Biochemist: The site on ComG operon protein 7, from the Bacillus cereus group, is mostly β-strand, with greasy side chains set among charged and polar ones. How does a helical minibinder cover the first kind while satisfying the second?

The target is: MKLIEQKFLLDELLNQSITDIKKDLQQKEKEGTFFFQYEKGEASGNYVFENDLILVALQCTLKQEAFYTVSFRYRKKDGKIVDWIEG

The starting binder is: VSLNEVFEALRRKKMSKETRRIFLITFMTIIIMYLAFKKLIEEEGDEEEVEEIEELIQELLEALLEAIKSQ

Modelled complex:
């Protein structure tokens, strides 16, 4: 029960943070870091430019200290995530 | 070794979720270190220090890549 609830909360946090990351990256021209604070937790990470793709590493952390880490390639031109690694 | 090579190795290699999480955190940490050093280099401008820092980052990326491949 508790693990399933944590997964739902982390999934919600992940979806929220990806939306905000996409908005944040629209005006970026070089590598950097990011941090977003939310009601249920936080999302932080970094991005590096790779030709027409952006390599993003993202960690979502609940206030309960459960966390989720992903890395993906983001194509700013069409707003698509083209590769995804999670653990 | 490039960031892209590490990403591809991590994406393609089969491993447990727990192992992948450790490698992802390590990868993220190395990139944060790289960004911090790059900012410091921009402020100092010493070419020799740039080369030393880039060599350190390369050594860390190579070690990470080998650890991923050893899975």
């Amino acid at each position: 029960m508790k693990l399933i609830e944590q997964k739902f909360l982390l999934d919600e946090l992940l979806n929220q943070s990806i939306t905000d990351i996409k908005k944040d990256l629209q005006q970026k021209e070089k590598e950097g870091t990011f941090f977003f604070q939310y009601e249920k937790g936080e999302a932080s990470g970094n991005y590096v430019f790779e030709n027409d793709l952006i390599l993003v590493a993202l960690q979502c952390t609940l206030k309960q200290e459960a966390f989720y880490t992903v890395s993906f390639r983001y194509r700013k031109k069409d707003g698509k995530i083209v590769d995804w690694i999670e653990g | 070794v490039s960031l892209n090579e590490v990403f591809e190795a991590l994406r393609r290699k089969k491993m447990s979720k727990e192992t992948r999480r450790i490698f992802l955190i390590t990868f993220m940490t190395i990139i944060i270190m790289y960004l911090a050093f790059k900012k410091l280099i921009e402020e100092e401008g010493d070419e020799e220090e740039v080369e030393e820092i880039e060599e350190l980052i390369q050594e860390l990326l190579e070690a990470l890549l080998e650890a991923i491949k050893s899975q």

Structural biologist: It lays two helices against the strands. Every structure and outcome here is computed, and none is measured.

Biochemist: Take the starting design as the baseline. Its R11 forms a salt bridge with target D83, and both R11 and R20 touch target I85. Does R11→Y/R20→E improve binding?

Structural biologist: No, predicted binding is worse, and the mutant has no reliable pose. Losing two positive charges near the target's acidic end may matter, but I can't separate the mutations.

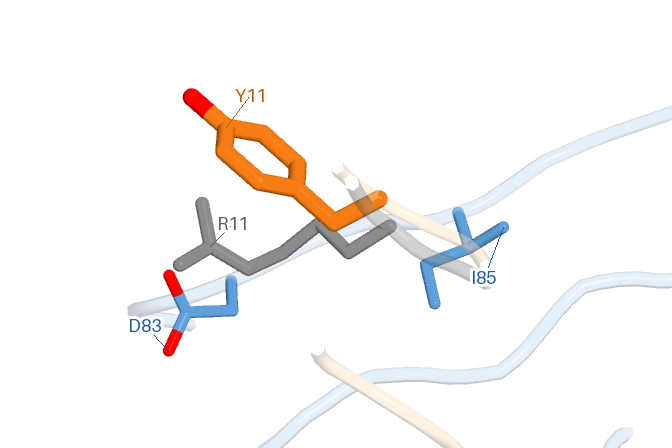
R11→Y near target D83 and I85, with the mutant overlaid on the earlier pose, the old side chain gray, the new one orange and target residues blue. Dashes in these pictures mark polar contacts in a single prediction; the text goes by what most predictions agree on, which may be fewer bonds.

Biochemist: Binder N4 touches target E50 and hydrogen-bonds to R73, while binder I25 rests on target F67. What happens with N4→R/I25→Q?

Structural biologist: Predicted binding is roughly unchanged, so the baseline stays. Q25 hydrogen-bonds to target Q59, while R4 puts a like charge beside target R73. The effects may cancel, or both be small.

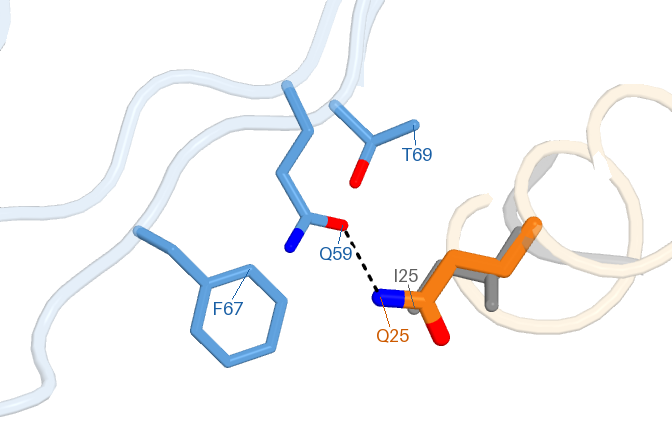
I25→Q with target Q59, F67 and T69.

Biochemist: Would you expect R20→H alone, at that contact with target I85, to destabilise the complex?

Structural biologist: Yes, it is likely destabilised, with no dependable placement. Arginine's reach and charge probably both suit this spot, and histidine is shorter and mostly neutral.

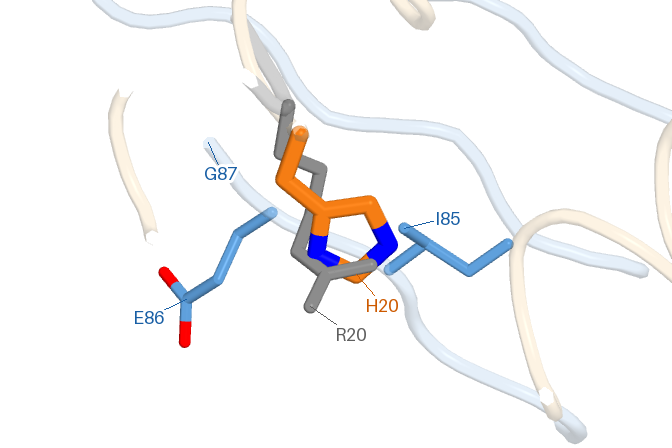
R20→H with target I85, E86 and G87.

Biochemist: Binder K38 pairs with target E31, and N4 sits by target E50 and R73. Does N4→W/K38→S improve binding?

Structural biologist: No, it is predicted to bind worse, and the docking becomes uncertain. A bulky ring in a polar spot or the lost salt bridge could be responsible.

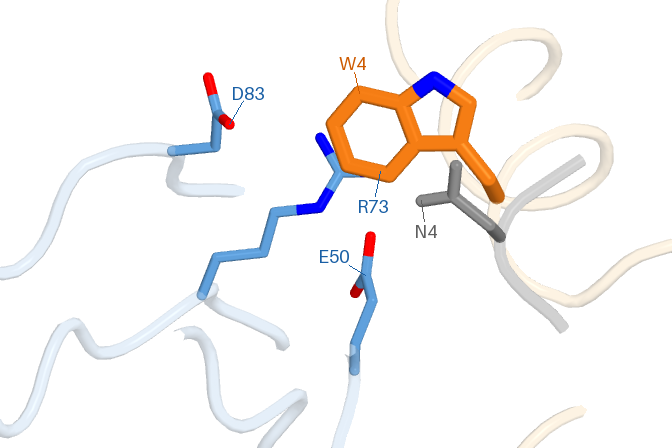
N4→W near target E50, R73 and D83, with the mutant overlaid on the earlier pose.

Biochemist: I32, in the binder's second helix, only grazes target N46. What happens if we go with I32→G?

Structural biologist: Predicted binding improves greatly, and this becomes the baseline. G32 still only grazes N46, while binder L3 gains target L55 and binder I25 gains target T69. Removing bulk may let the helices settle better, but the contacts don't explain so large a gain.

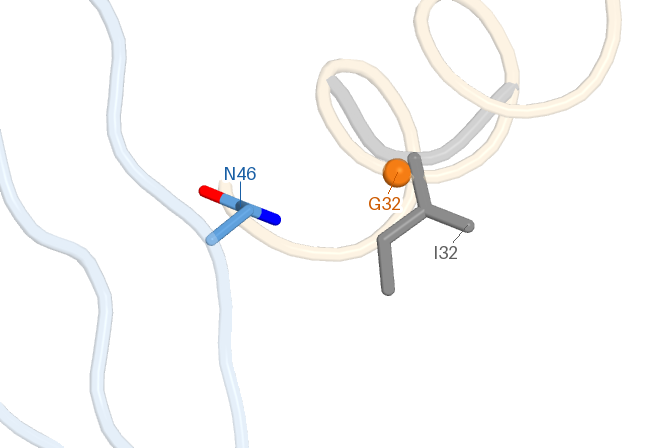
I32→G beside target N46.

Biochemist: Binder M28 now lies against target A57, L58 and Q59, with a backbone hydrogen bond to N46. Would M28→V destabilise the complex?

Structural biologist: Yes, severely, in the prediction. V28 keeps only A57, and binder L35 loses target G32. A short, branched side chain probably can't spread across the strands as methionine does.

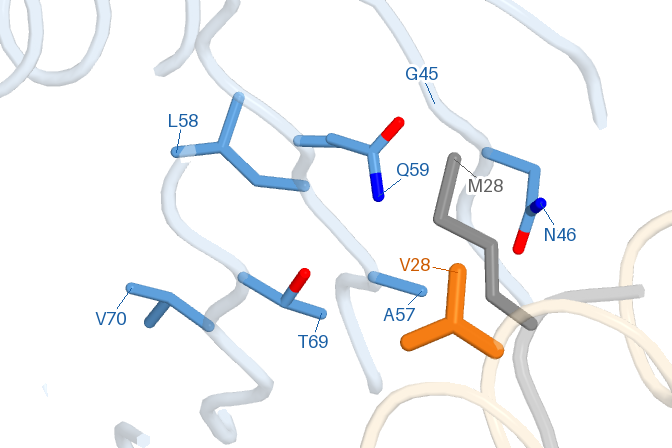
M28→V with target G45, N46, A57, L58, Q59, T69 and V70.

Biochemist: Binder F7 contacts target L55, S71, F72, R73, D83 and I85, and R20 also touches I85. Does F7→M/R20→M improve binding?

Structural biologist: No, predicted binding is far worse, with no trustworthy pose. Methionine offers neither the flat ring nor the positive charge, and either loss could matter.

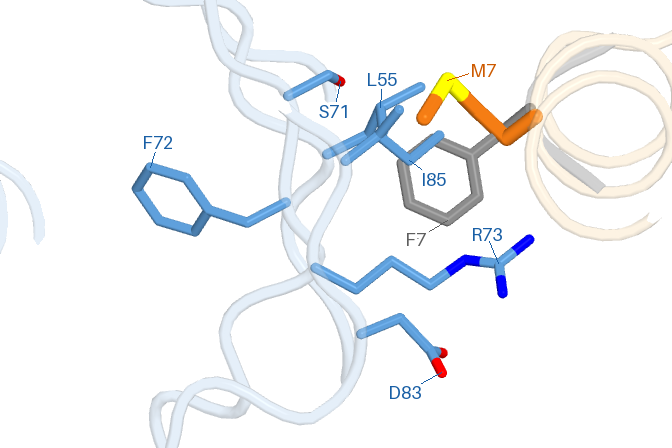
F7→M near target L55, S71, F72, R73, D83 and I85, with the mutant overlaid on the earlier pose.

Biochemist: Binder N4 hydrogen-bonds to target R73, and binder L35 covers target E31 and G32. What happens with N4→S/L35→V?

Structural biologist: Predicted binding improves, and both mutations join the baseline. S4 bonds to R73 through both side chain and backbone, V35 adds target N46, and binder E42 forms a salt bridge with target K30, although M28 loses its hydrogen bond. Smaller residues may allow a closer fit, but neither mutation earns the credit alone.

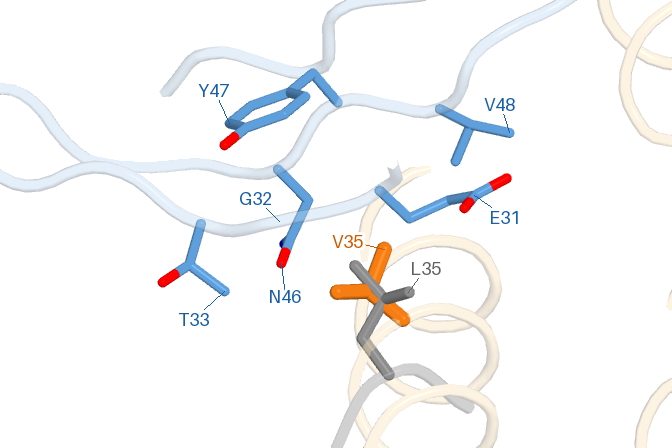
L35→V with target E31, G32, T33, N46, Y47 and V48.

Biochemist: E42 now has that bridge, and binder L10 leans on target I85. Would you expect L10→W/E42→Y to destabilise the complex?

Structural biologist: Yes, it is likely much less stable, and its arrangement is unresolved. Tryptophan may crowd I85, and tyrosine cannot form the salt bridge with K30.

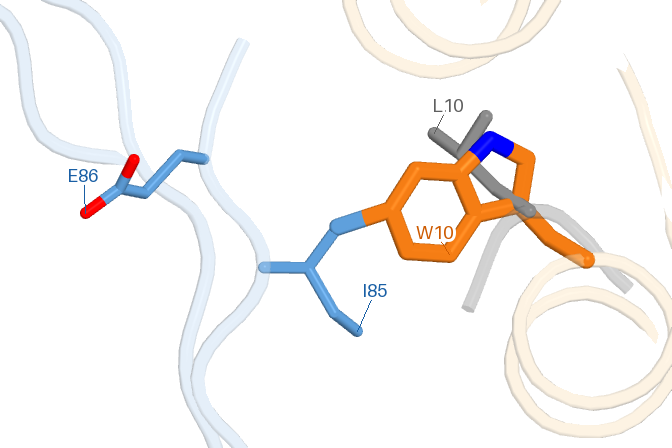
L10→W with target I85 and E86.

Biochemist: Binder E43 makes no lasting contact with the target. Does E43→Q improve binding?

Structural biologist: No, it's predicted to be roughly neutral and isn't kept. Q43 makes no lasting contact either, so this charge probably matters little.

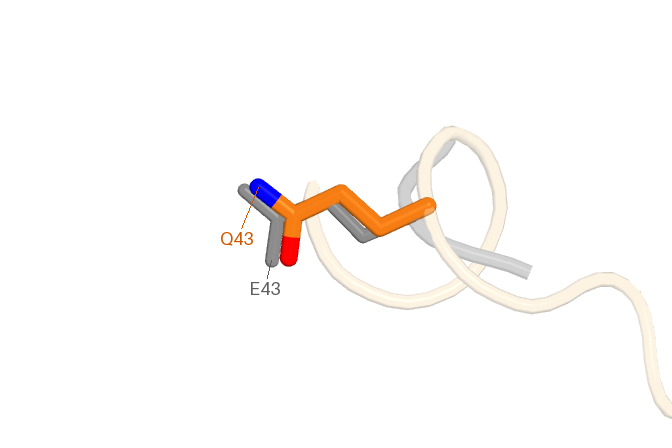
E43→Q, with no target residue near enough to draw.

Biochemist: Binder F7 spans the patch from target L55 to I85, and R11 pairs with target D83. What happens with F7→I/R11→Y?

Structural biologist: Predicted binding gets much weaker, and no convincing pose emerges. I infer that the ring, the salt bridge or both help anchor the first helix, though neither is changed alone.

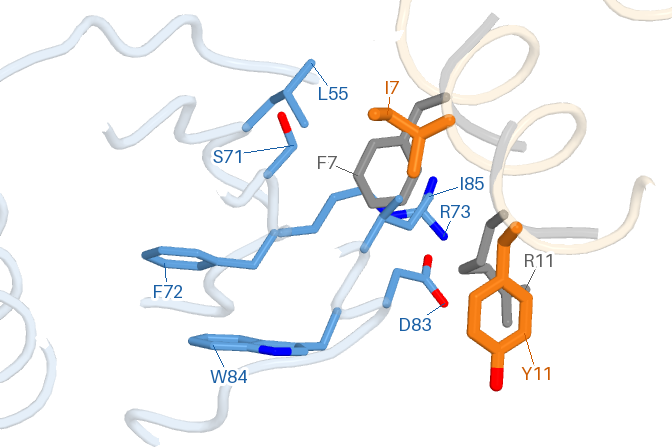
F7→I/R11→Y with target L55, S71, F72, R73, D83, W84 and I85.

Biochemist: Binder I31 just brushes target N46, V48, L55 and A57, while V35 sits on target E31, G32 and N46. Would I31→V/V35→R destabilise the complex?

Structural biologist: Yes, the predicted loss is large, and the binder can't be placed with confidence. Arginine may be too big to lie over target G32 despite the nearby glutamate, but this pair doesn't isolate it.

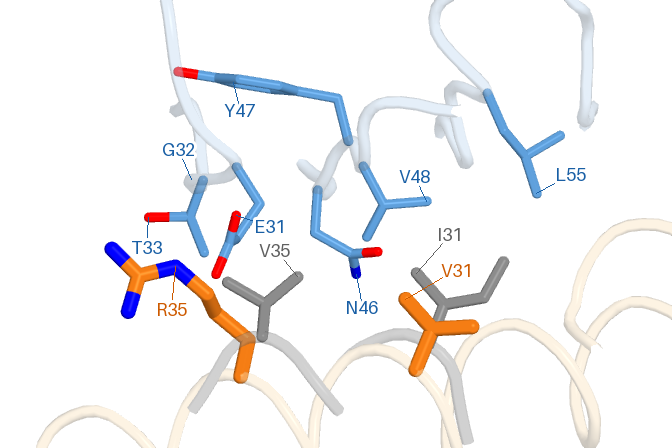
I31→V/V35→R with target E31, G32, T33, N46, Y47, V48 and L55.

Biochemist: Binder R21 touches target F67 and G87, and I31 has those same light contacts. Does R21→Q/I31→V improve binding?

Structural biologist: Yes, predicted binding improves, and this is the new baseline. Q21 meets target Y68, T69 and G87 and hydrogen-bonds to the T69 backbone, a natural job for an amide. V31 remains in light contact, while binder R20 gains target G87 and binder F27 gains target S71. The credit can't be divided, but V31 appears tolerable, which points to V35→R in the previous mutant.

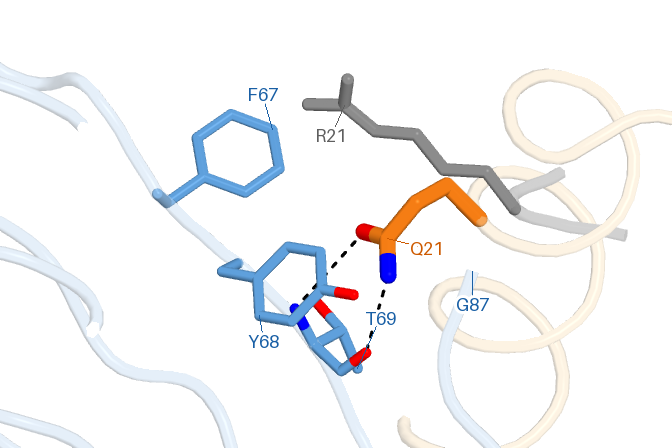
R21→Q with target F67, Y68, T69 and G87.

Biochemist: Binder E8 forms a salt bridge with target R73, though it lies near D83, and L10 touches target I85. What happens with E8→R/L10→Q?

Structural biologist: Predicted binding gets far weaker. The binder adopts a different pose, where neither new residue holds a contact. Reversing the charge beside R73 and putting a polar group against I85 are both plausible causes.

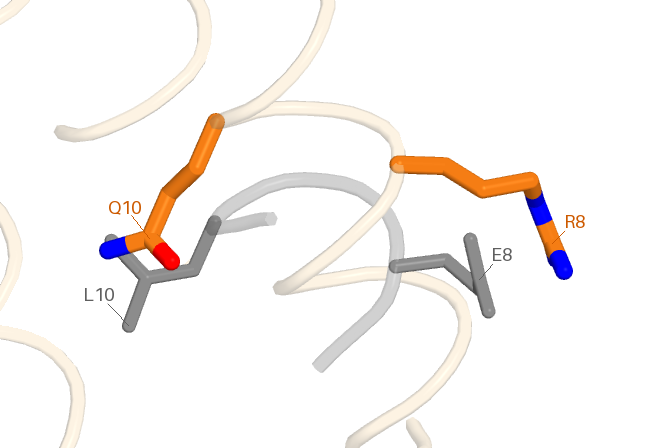
E8→R/L10→Q, with the old binder overlaid on the new pose and no target residue near enough to draw.

Biochemist: Binder I25 still rests on target F67. Would you expect I25→Q alone to destabilise the complex?

Structural biologist: No, stability likely stays about the same, and we keep I25. Glutamine also lies against F67, though binder S4 loses its backbone bond to target R73. Position 25 seems not to need a fully nonpolar residue.

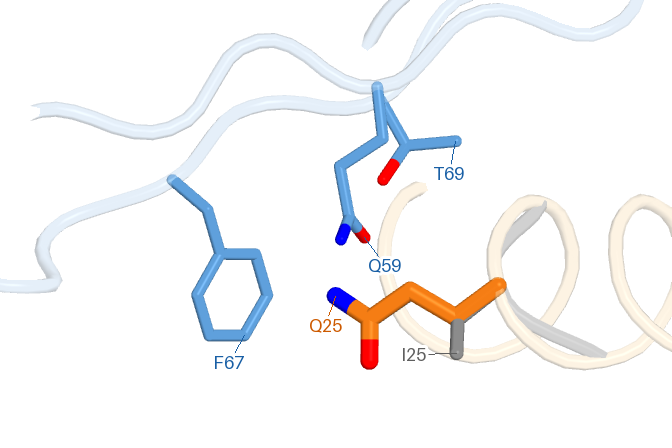
I25→Q with target Q59, F67 and T69.

Biochemist: Binder L3 touches target V48, and T26 has no stable contact. Does L3→I/T26→R improve binding?

Structural biologist: No, it's roughly neutral in the prediction, so the baseline stands. I3 shifts to target L55, and R26 finds no partner. Binder S4 gains a hydrogen bond to target E50 but loses its backbone bond to R73. These look like even trades.

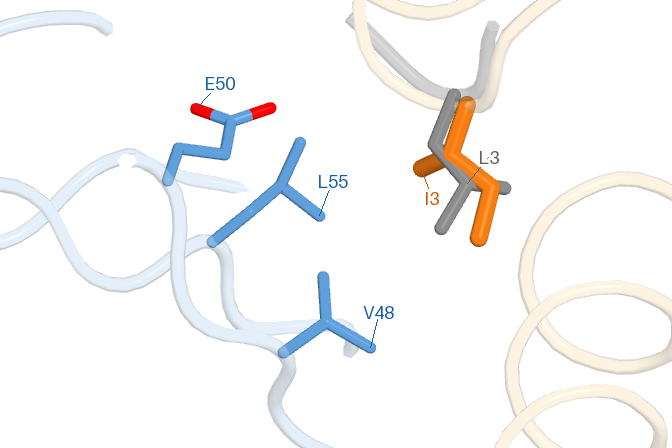
L3→I with target V48, E50 and L55.

Biochemist: Which design comes out best overall?

Structural biologist: The one carrying N4→S/R21→Q/I31→V/I32→G/L35→V. It is predicted to bind far better than the start, with a confidently modelled interface.

Its sequence is: VSLSEVFEALRRKKMSKETRQIFLITFMTIVGMYVAFKKLIEEEGDEEEVEEIEELIQELLEALLEAIKSQ

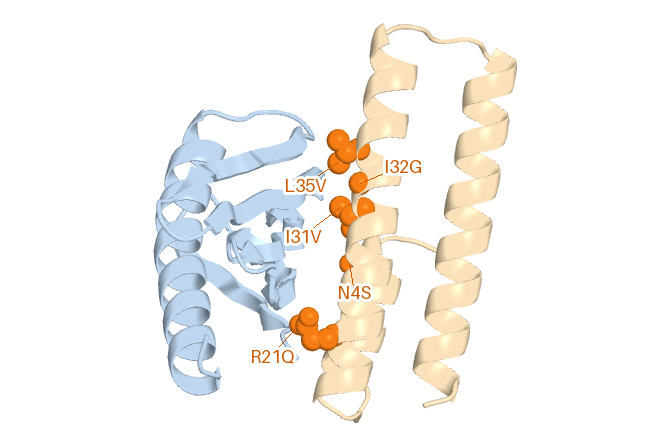
The final complex, with the target pale blue, the binder pale orange and side chains that differ from the start as orange spheres.

Biochemist: So what does this target want from a binder?

Structural biologist: On the first helix, the predictions favor aromatic F7 over the patch from target L55 to I85, nonpolar L10 against I85, and E8 and R11 paired with target R73 and D83. Small, polar S4 suits the spot beside R73. All of that rests on combined mutations.

On the second helix, single mutations support arginine at 20 by target I85, long, flexible methionine at 28 across target A57 and Q59, and glycine at 32 near target N46. Paired mutations favor glutamine at 21 for the target's T69 backbone and valines at 31 and 35. Binder K38 and E42 complement target E31 and K30, while positions 3, 25, 26 and 43 tolerate the changes tried.

The predictions argue against shortening binder residues 20 or 28. Less directly, they warn against losing the ring at 7, adding bulk at 10 or 35, and removing or reversing the charges that pair with the target.